# A nanobody on the surface of hemerythrin

The surface that this nanobody covers on its target, a hemerythrin from Alphaproteobacteria (possibly one domain of it), combines a strand, a helix and the loops around them. The strand offers backbone groups for hydrogen bonding, while the helix presents a largely nonpolar face. All structures and outcomes here are computed, and none is measured.

Target sequence: MNEQAIAPGERVVDVRIIDPGVRHTIIQQLFSHLRDGQTLQLVVDHNPRRLKLLLEAGSGGRFSWDDLESGPDVWRVRIGRGGRA

Starting nanobody: QVQLVESGGGLVQAGGSLRLSCAASGYTSSINQAGWYRQAPGKERELVAGIVYIIDTTYYADSVKGRFTISRDNAKNTVYLQMNSLKPEDTAVYYCAAARNENPGKIYWGQGTQVTVSS

Co-folded model of the target and the binder:
């Protein structure tokens, strides 16, 4: 965890302990829950390239994605609306 | 640190019910996910149920849907698993797991509680 620190009020959700069959649904719900200026971190066990594309396509324009940890065992990303803090 | 202590396990006849509790202590205000897992002898640990606190969303393994219910009591820092219509196949050690904000990638585990369902 030598990347960026957790931002004020930011949540970190570990996707690895979420049932694989509902991961995308839960992630989309988490993203839709974000308010302007809020971010959330996701911890995943595989390269989240497809997730980035899906969230970007559904974002309506104001979408941010920061790779905080890039494998090979664990990926951690910060996602947000309205840009970076 | 967060410590998790499971309770409520025991021996029960098939068709019966048990309620498991997972009491959290320490830096509990930063917990944002919890779940129940189980491991039978010679098998890998498997998900039973989970909850994502931010969106208050629950999910379940197919084998327990309709029979088990996960819930939480924020005031007591406790997560519950209500297990109804128990089957011998539900026999396992049940573990509580939680994740918190301050340690991304860290999963906290309880020591487990035995559930034995006799036919």
């Amino acid at each position: 965890m030598n990347e960026q620190a957790i931002a004020p009020g930011e949540r970190v959700v570990d996707v690895r302990i979420i049932d694989p069959g509902v991961r995308h649904t839960i992630i989309q719900q988490l993203f839709s829950h974000l308010r302007d200026g809020q971010t959330l971190q996701l911890v995943v066990d595989h390269n989240p390239r497809r997730l980035k594309l899906l969230l970007e396509a559904g974002s309506g324009g104001r979408f941010s994605w920061d790779d905080l940890e890039s494998g090979p065992d664990v990926w951690r990303v910060r996602i947000g609306r309205g840009g970076r803090a | 640190q967060v410590q998790l202590v499971e309770s409520g396990g025991g021996l029960v006849q098939a068709g019966g019910s048990l309620r498991l509790s997972c009491a959290a202590s320490g830096y509990t205000s930063s917990i944002n996910q919890a779940g129940w897992y189980r491991q039978a002898p010679g098998k890998e640990r498997e998900l039973v149920a989970g909850i994502v606190y931010i969106i208050d969303t629950t999910y379940y393994a197919d084998s327990v849907k309709g029979r088990f219910t996960i819930s939480r009591d924020n005031a007591k820092n406790t997560v519950y698993l209500q297990m109804n219509s128990l089957k011998p196949e539900d026999t396992a050690v049940y573990y509580c797991a939680a994740a918190r904000n301050e340690n991304p990638g860290k999963i906290y585990w309880g020591q487990g509680t035995q559930v034995t369902v006799s036919s």

Numbering is sequential along each chain and follows no antibody scheme. The target's strand runs from R11 to D14, continues through R16, I17, I18 and D19, and leads to the helix carrying I26, Q29, L30 and H33. The binder's CDR1 and CDR3 meet the strand, and its CDR2 covers the helix. Each mutant is made from the best design so far, called the incumbent, and compared with it. Replacements are always in the binder.

## Around the rim of the site

The mutant with I54N and P104R scores far below the incumbent. It has no reliable predicted pose. Binder I54 originally lies against target R11 and L30, and binder P104 against target I6, V12 and R76. Both replacements put polar groups on partly nonpolar surfaces, and the arginine may also be repelled by R76, but their effects cannot be separated.

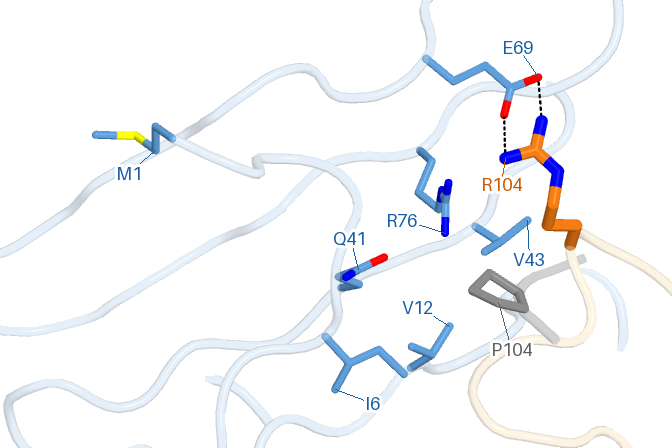
P104R near target I6, V12 and R76, with the old side chain gray, the new one orange and target residues blue. These views use one predicted model apiece and draw its polar contacts as dashes; only those that persist from model to model count as bonds in the text.

I55Q with N101Y also scores below the incumbent, though less severely. Glutamine at 55 still touches target L30 and H33 but leaves Q29. Binder N101 hydrogen-bonds to the backbone of target E10 and V12 and rests on R11, whereas tyrosine only packs against V12. Contacts shift elsewhere too, but the lost backbone bonds are a plausible cost.

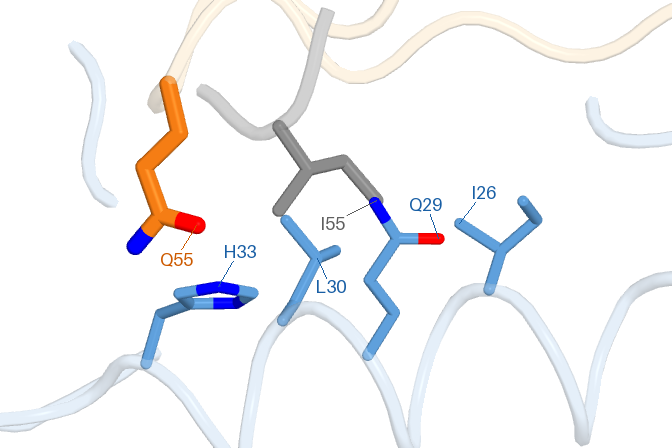
I55Q beside target Q29, L30 and H33.

Combining N101L, P104W and G105R gives a score far below the incumbent's. The complex cannot be modelled with confidence. Leucine lacks the amide that binder N101 offers the strand, and tryptophan is much larger than the proline lying on target V12. Binder G105, whose backbone bonds to target R16, now brings a like charge toward that arginine. Any of these could be responsible.

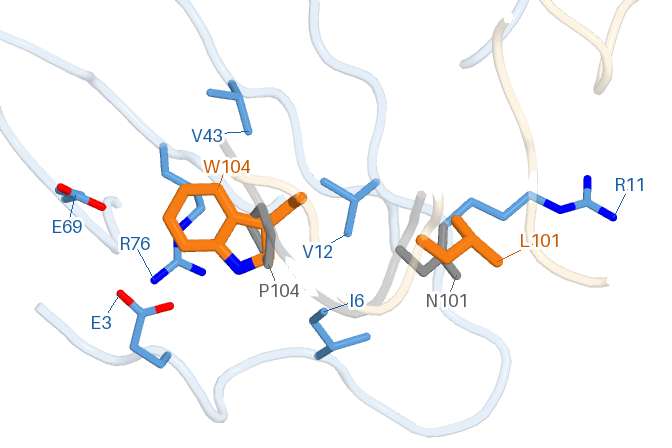
P104W and N101L among target I6, R11, V12 and R76.

The mutant carrying Y59W and G105D scores far below the incumbent. Binder Y59 fits among target I18, D19, V22 and I26 and bonds to the backbone of I17. A larger ring may not fit there, and aspartate at 105 could be repelled by target D14. With no dependable pose, neither idea can be checked.

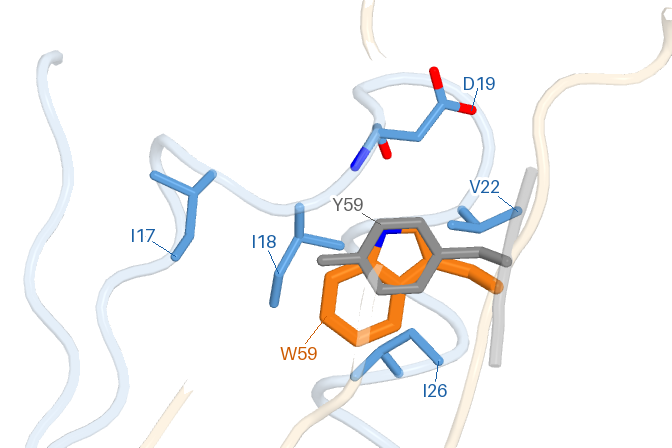
Y59W among target I17, I18, D19, V22 and I26.

T57W and N101Y together score far below the incumbent, again leaving the placement uncertain. Binder T57 touches target I26 and hydrogen-bonds to Q29. Each replacement substitutes a bulky ring for a small polar group, perhaps crowding both helix and strand.

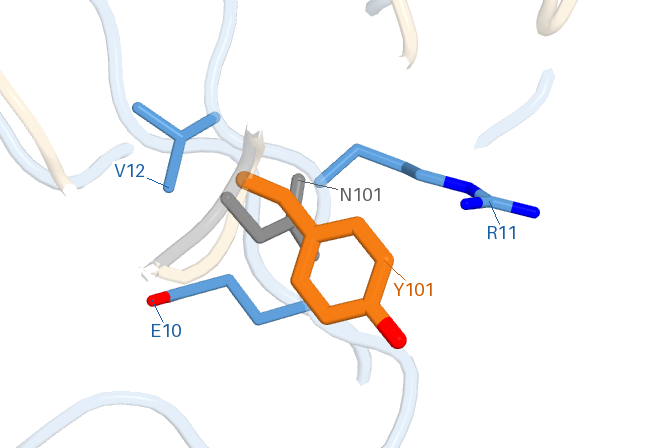
N101Y beside target E10, R11 and V12.

With Q33W, T57K and G105F, the mutant scores far below the incumbent. No trustworthy pose emerges. Binder Q33 normally lies along target V13, D14 and I17 and bonds to the D14 backbone, an arrangement tryptophan may be too large to keep. Lysine alters the contact with target Q29, and phenylalanine adds bulk near target R16, so the cause is unresolved.

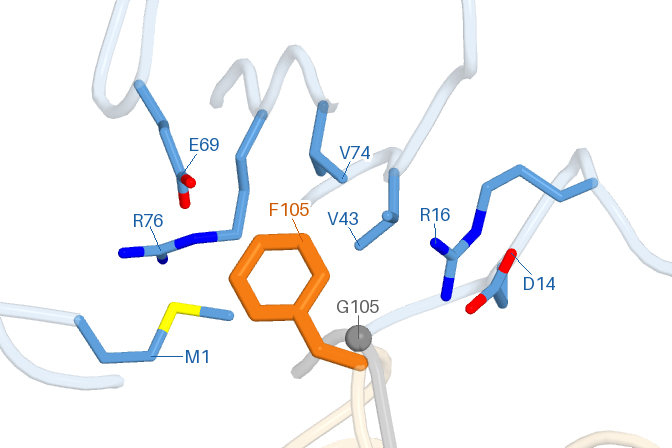
G105F laid onto the earlier design's pose, near target D14, R16, V43 and R76.

## CDR3 at the start of the strand

N101Q paired with E102L scores far below the incumbent. Glutamine keeps the bond to the backbone of target E10 and the contact with R11, but now merely packs against V12. Binder position 102 only grazes target I6 with either side chain. The extra methylene at 101 may misplace the amide, although the leucine could also matter.

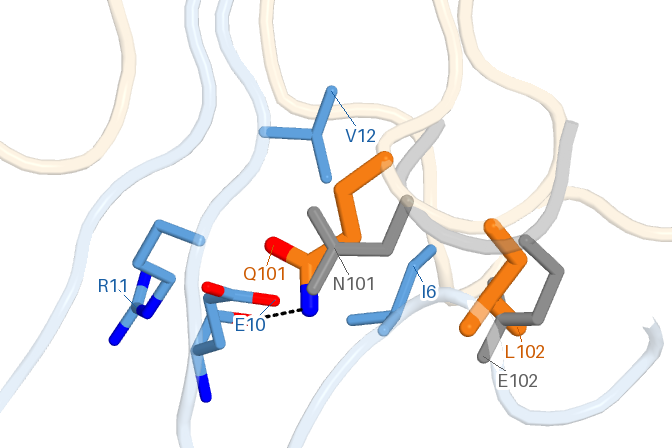
N101Q and E102L near target I6, E10, R11 and V12.

N101Y alone scores far below the incumbent and yields no convincing pose. This isolates position 101, suggesting that a ring cannot stand in for the compact amide bonded to the backbone of target E10 and V12. The contacts do not explain why the same replacement costs less alongside I55Q.

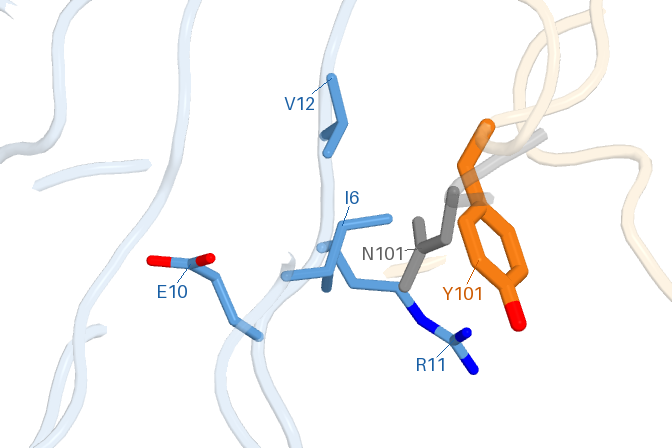
N101Y near target I6, E10, R11 and V12.

## The helix face and the strand edge

The pair S29D and T57R scores above the incumbent. Binder position 29 has no persistent target contact before or after, and arginine at 57 touches target I26 and bonds to Q29 just as threonine does. The contacts therefore leave the gain unexplained, though aspartate may be attracted to nearby target R11. Both replacements are carried forward.

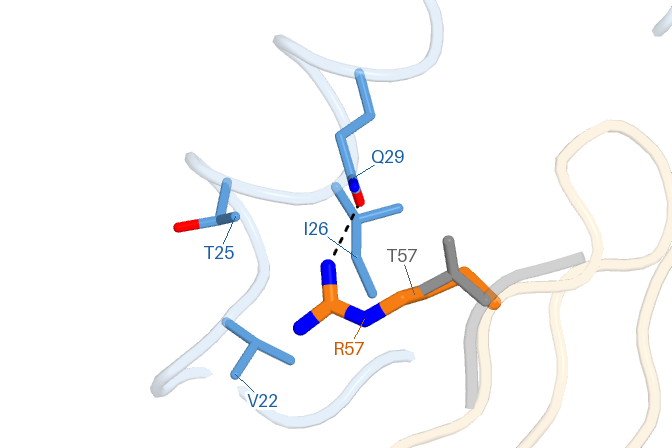
T57R beside target V22, T25, I26 and Q29.

A99E, N103T and G105Q together score above the new incumbent. Glutamate at 99 reaches target D14, which alanine only brushes. Threonine at 103 settles against target I6 and V12, where asparagine has no lasting contact. Glutamine at 105 trades glycine's bond to target R16 for one to the V12 backbone, and packs on D14. Meanwhile, binder Q33 loses its packing on target V13 and D14, and binder V52 leaves target I18. All three replacements enter the incumbent, with the credit undivided.

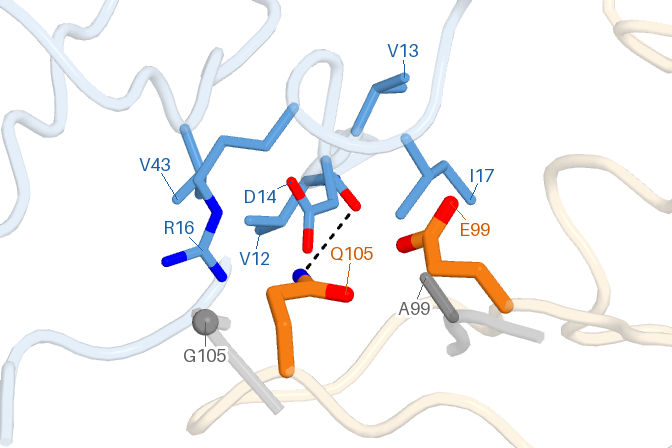
G105Q and A99E near target V12, V13, D14 and R16.

The mutant with D29T, N32L and I107G scores far below the incumbent. Its position on the target is uncertain. In the incumbent, the backbone of binder D29 bonds to target R11, binder N32 bonds to R11 and the V12 backbone, and binder I107 covers target I17. Leucine cannot make the amide's bonds and glycine has no side chain to pack, so either loss could contribute.

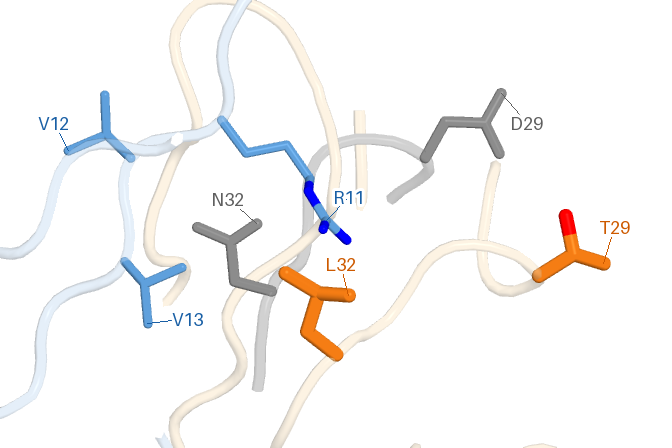
N32L and D29T beside target R11, V12 and V13.

Q105M scores below the incumbent. Methionine lies against target V12 and D14 but cannot reproduce glutamine's bond to the V12 backbone. A long side chain without a polar tip may suit this polar edge poorly. The backbone bond from binder S30 to target R11 also disappears.

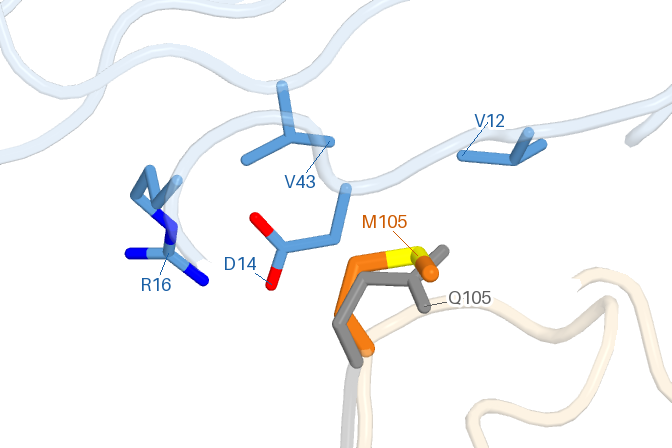
Q105M near target V12, D14, R16 and V43.

Reverting that position with Q105G scores about level with the incumbent, which keeps its glutamine. Glycine bonds through its own backbone to target D14, and binder P104 gains contact with target V12 and V43. Glycine may thus compensate in a way methionine does not. The binder S30 bond is lost here too, so it is unlikely to explain methionine's result.

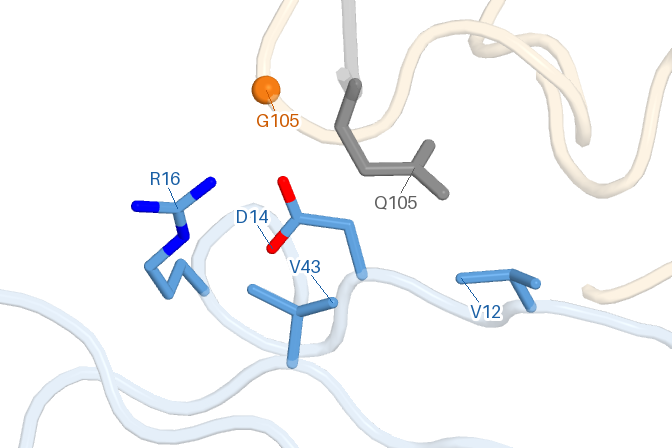
Q105G near target V12, D14, R16 and V43.

## The flanks of the strand

I54A, T103N and P104Q in combination score far below the incumbent. Alanine at 54 retains target R11 but no longer reaches L30 and H33. Asparagine at 103 exchanges packing on target I6 and V12 for contact with A5 and bonds to the I6 backbone and R76. Position 104 has no stable target contact either way. The new bonds may not repay the lost nonpolar packing, and removing proline could loosen the loop.

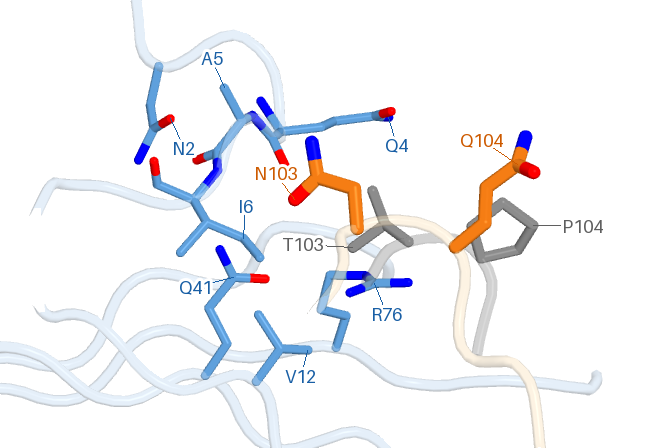
T103N and P104Q near target A5, I6, V12 and R76.

Although chemically conservative, I55L with Y59F scores far below the incumbent. Leucine still meets target Q29, L30 and H33, and phenylalanine still meets target I18, D19, V22 and I26. Binder R57 loses some packing on target Q29, which hardly explains so large a drop. Branching at 55 or the hydroxyl at 59 may matter, although the tyrosine's earlier bond to target I17 is not seen in this incumbent.

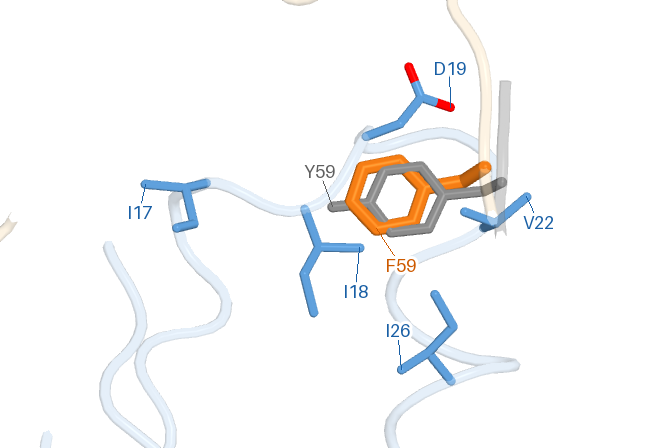
Y59F among target I17, I18, D19, V22 and I26.

The reversion E99A scores above the incumbent and is kept. Glutamate sits against target D14, a like charge, whereas alanine only skims target I17. Binder Q33 regains its packing on target V13 and D14, and binder N32 packs on target R11, though binder V52 leaves target I26 and the S30 bond is lost. Relief of repulsion or crowding is the likely reason. Since glutamate hinders and glutamine at 105 is about neutral, N103T probably drives the earlier three-part gain, although it is never tested alone.

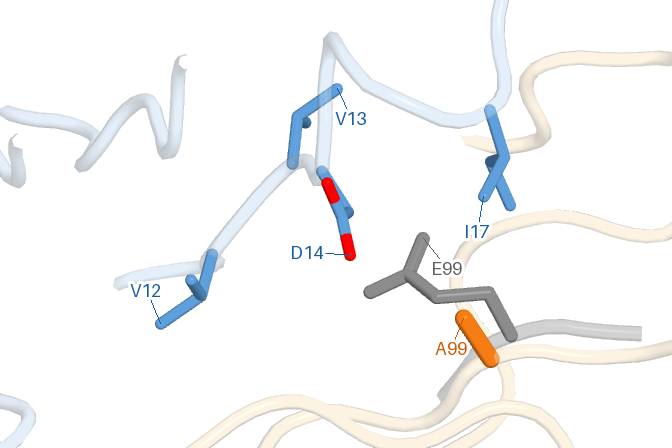
E99A near target V12, V13, D14 and I17.

## Around target R11

S30F scores below the incumbent. Serine and phenylalanine both make only glancing contact with target R11, so the ring adds no useful packing. Further away, binder N101 loses contact with target I6 and binder T103 stops packing on target R76, which suggests a small shift of the interface.

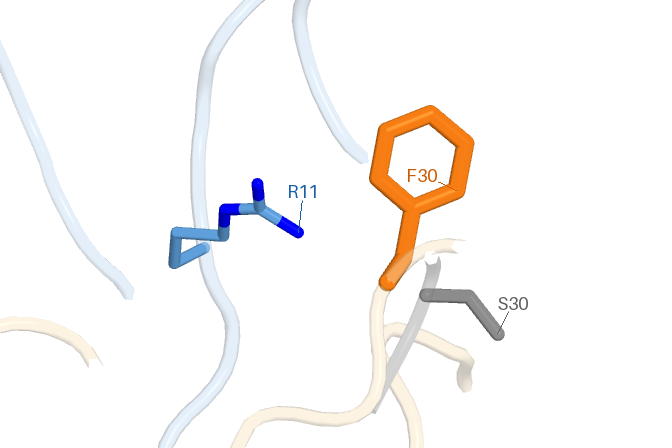
S30F beside target R11.

Together, N32D and T103S score below the incumbent. Aspartate forms a salt bridge with target R11 but gives up asparagine's bond to the V12 backbone. Serine keeps contact with target I6 and the bond to R76, yet no longer packs against R76. The salt bridge does not appear to offset these losses, whose separate costs are unknown.

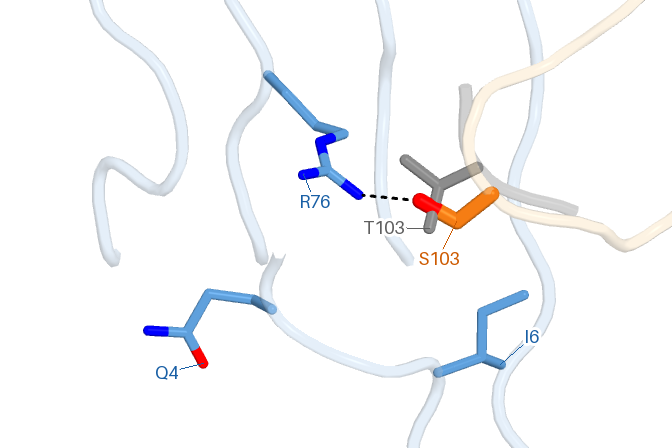
T103S near target Q4, I6 and R76.

N101S scores below the incumbent. Serine retains contact with target R11 and the bond to the V12 backbone, but loses the E10 bond and the contact with I6. Binder N32 also lets go of target R11. Taken with the larger replacements at 101, this suggests that asparagine has the length and polarity needed to span the backbone of E10 and V12.

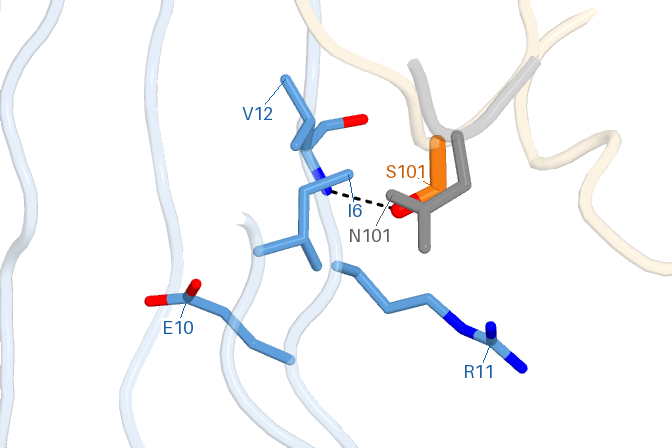
N101S near target I6, E10, R11 and V12.

## The whole interface

The best design overall is the incumbent that results from E99A. It differs from the start by S29D, T57R, N103T and G105Q, scores far above it, and has a confidently predicted interface.

Final nanobody: QVQLVESGGGLVQAGGSLRLSCAASGYTDSINQAGWYRQAPGKERELVAGIVYIIDRTYYADSVKGRFTISRDNAKNTVYLQMNSLKPEDTAVYYCAAARNETPQKIYWGQGTQVTVSS

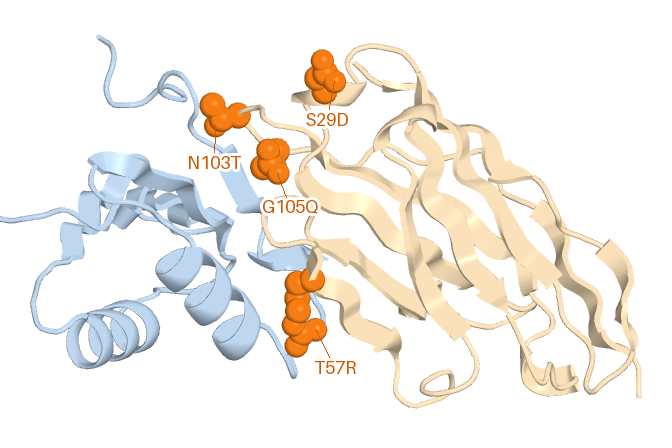
The final complex, with the target pale blue, the binder pale orange and side chains that differ from the start as orange spheres.

Along the target's strand, the predictions favor amides that reach the backbone: binder N101 at E10 and V12, N32 at V12, and Q33 at D14. The evidence is clearest for N101. Position 99 does better as alanine than as an acid beside target D14. Position 105 accepts glutamine or glycine better than methionine, and threonine appears to suit 103, against target I6 and R76.

Over the helix, the predictions favor keeping binder I54 and I55 on target L30 and H33, R57 on I26 and Q29, and Y59 among I18, D19, V22 and I26. Binder D29 is retained near target R11, and I107 covers target I17. These preferences come from combined replacements and are less certain. The changes to avoid, as modelled, are new bulky rings along the strand, the loss of amides that bond to its backbone, and smaller or more polar side chains over the helix's nonpolar patch.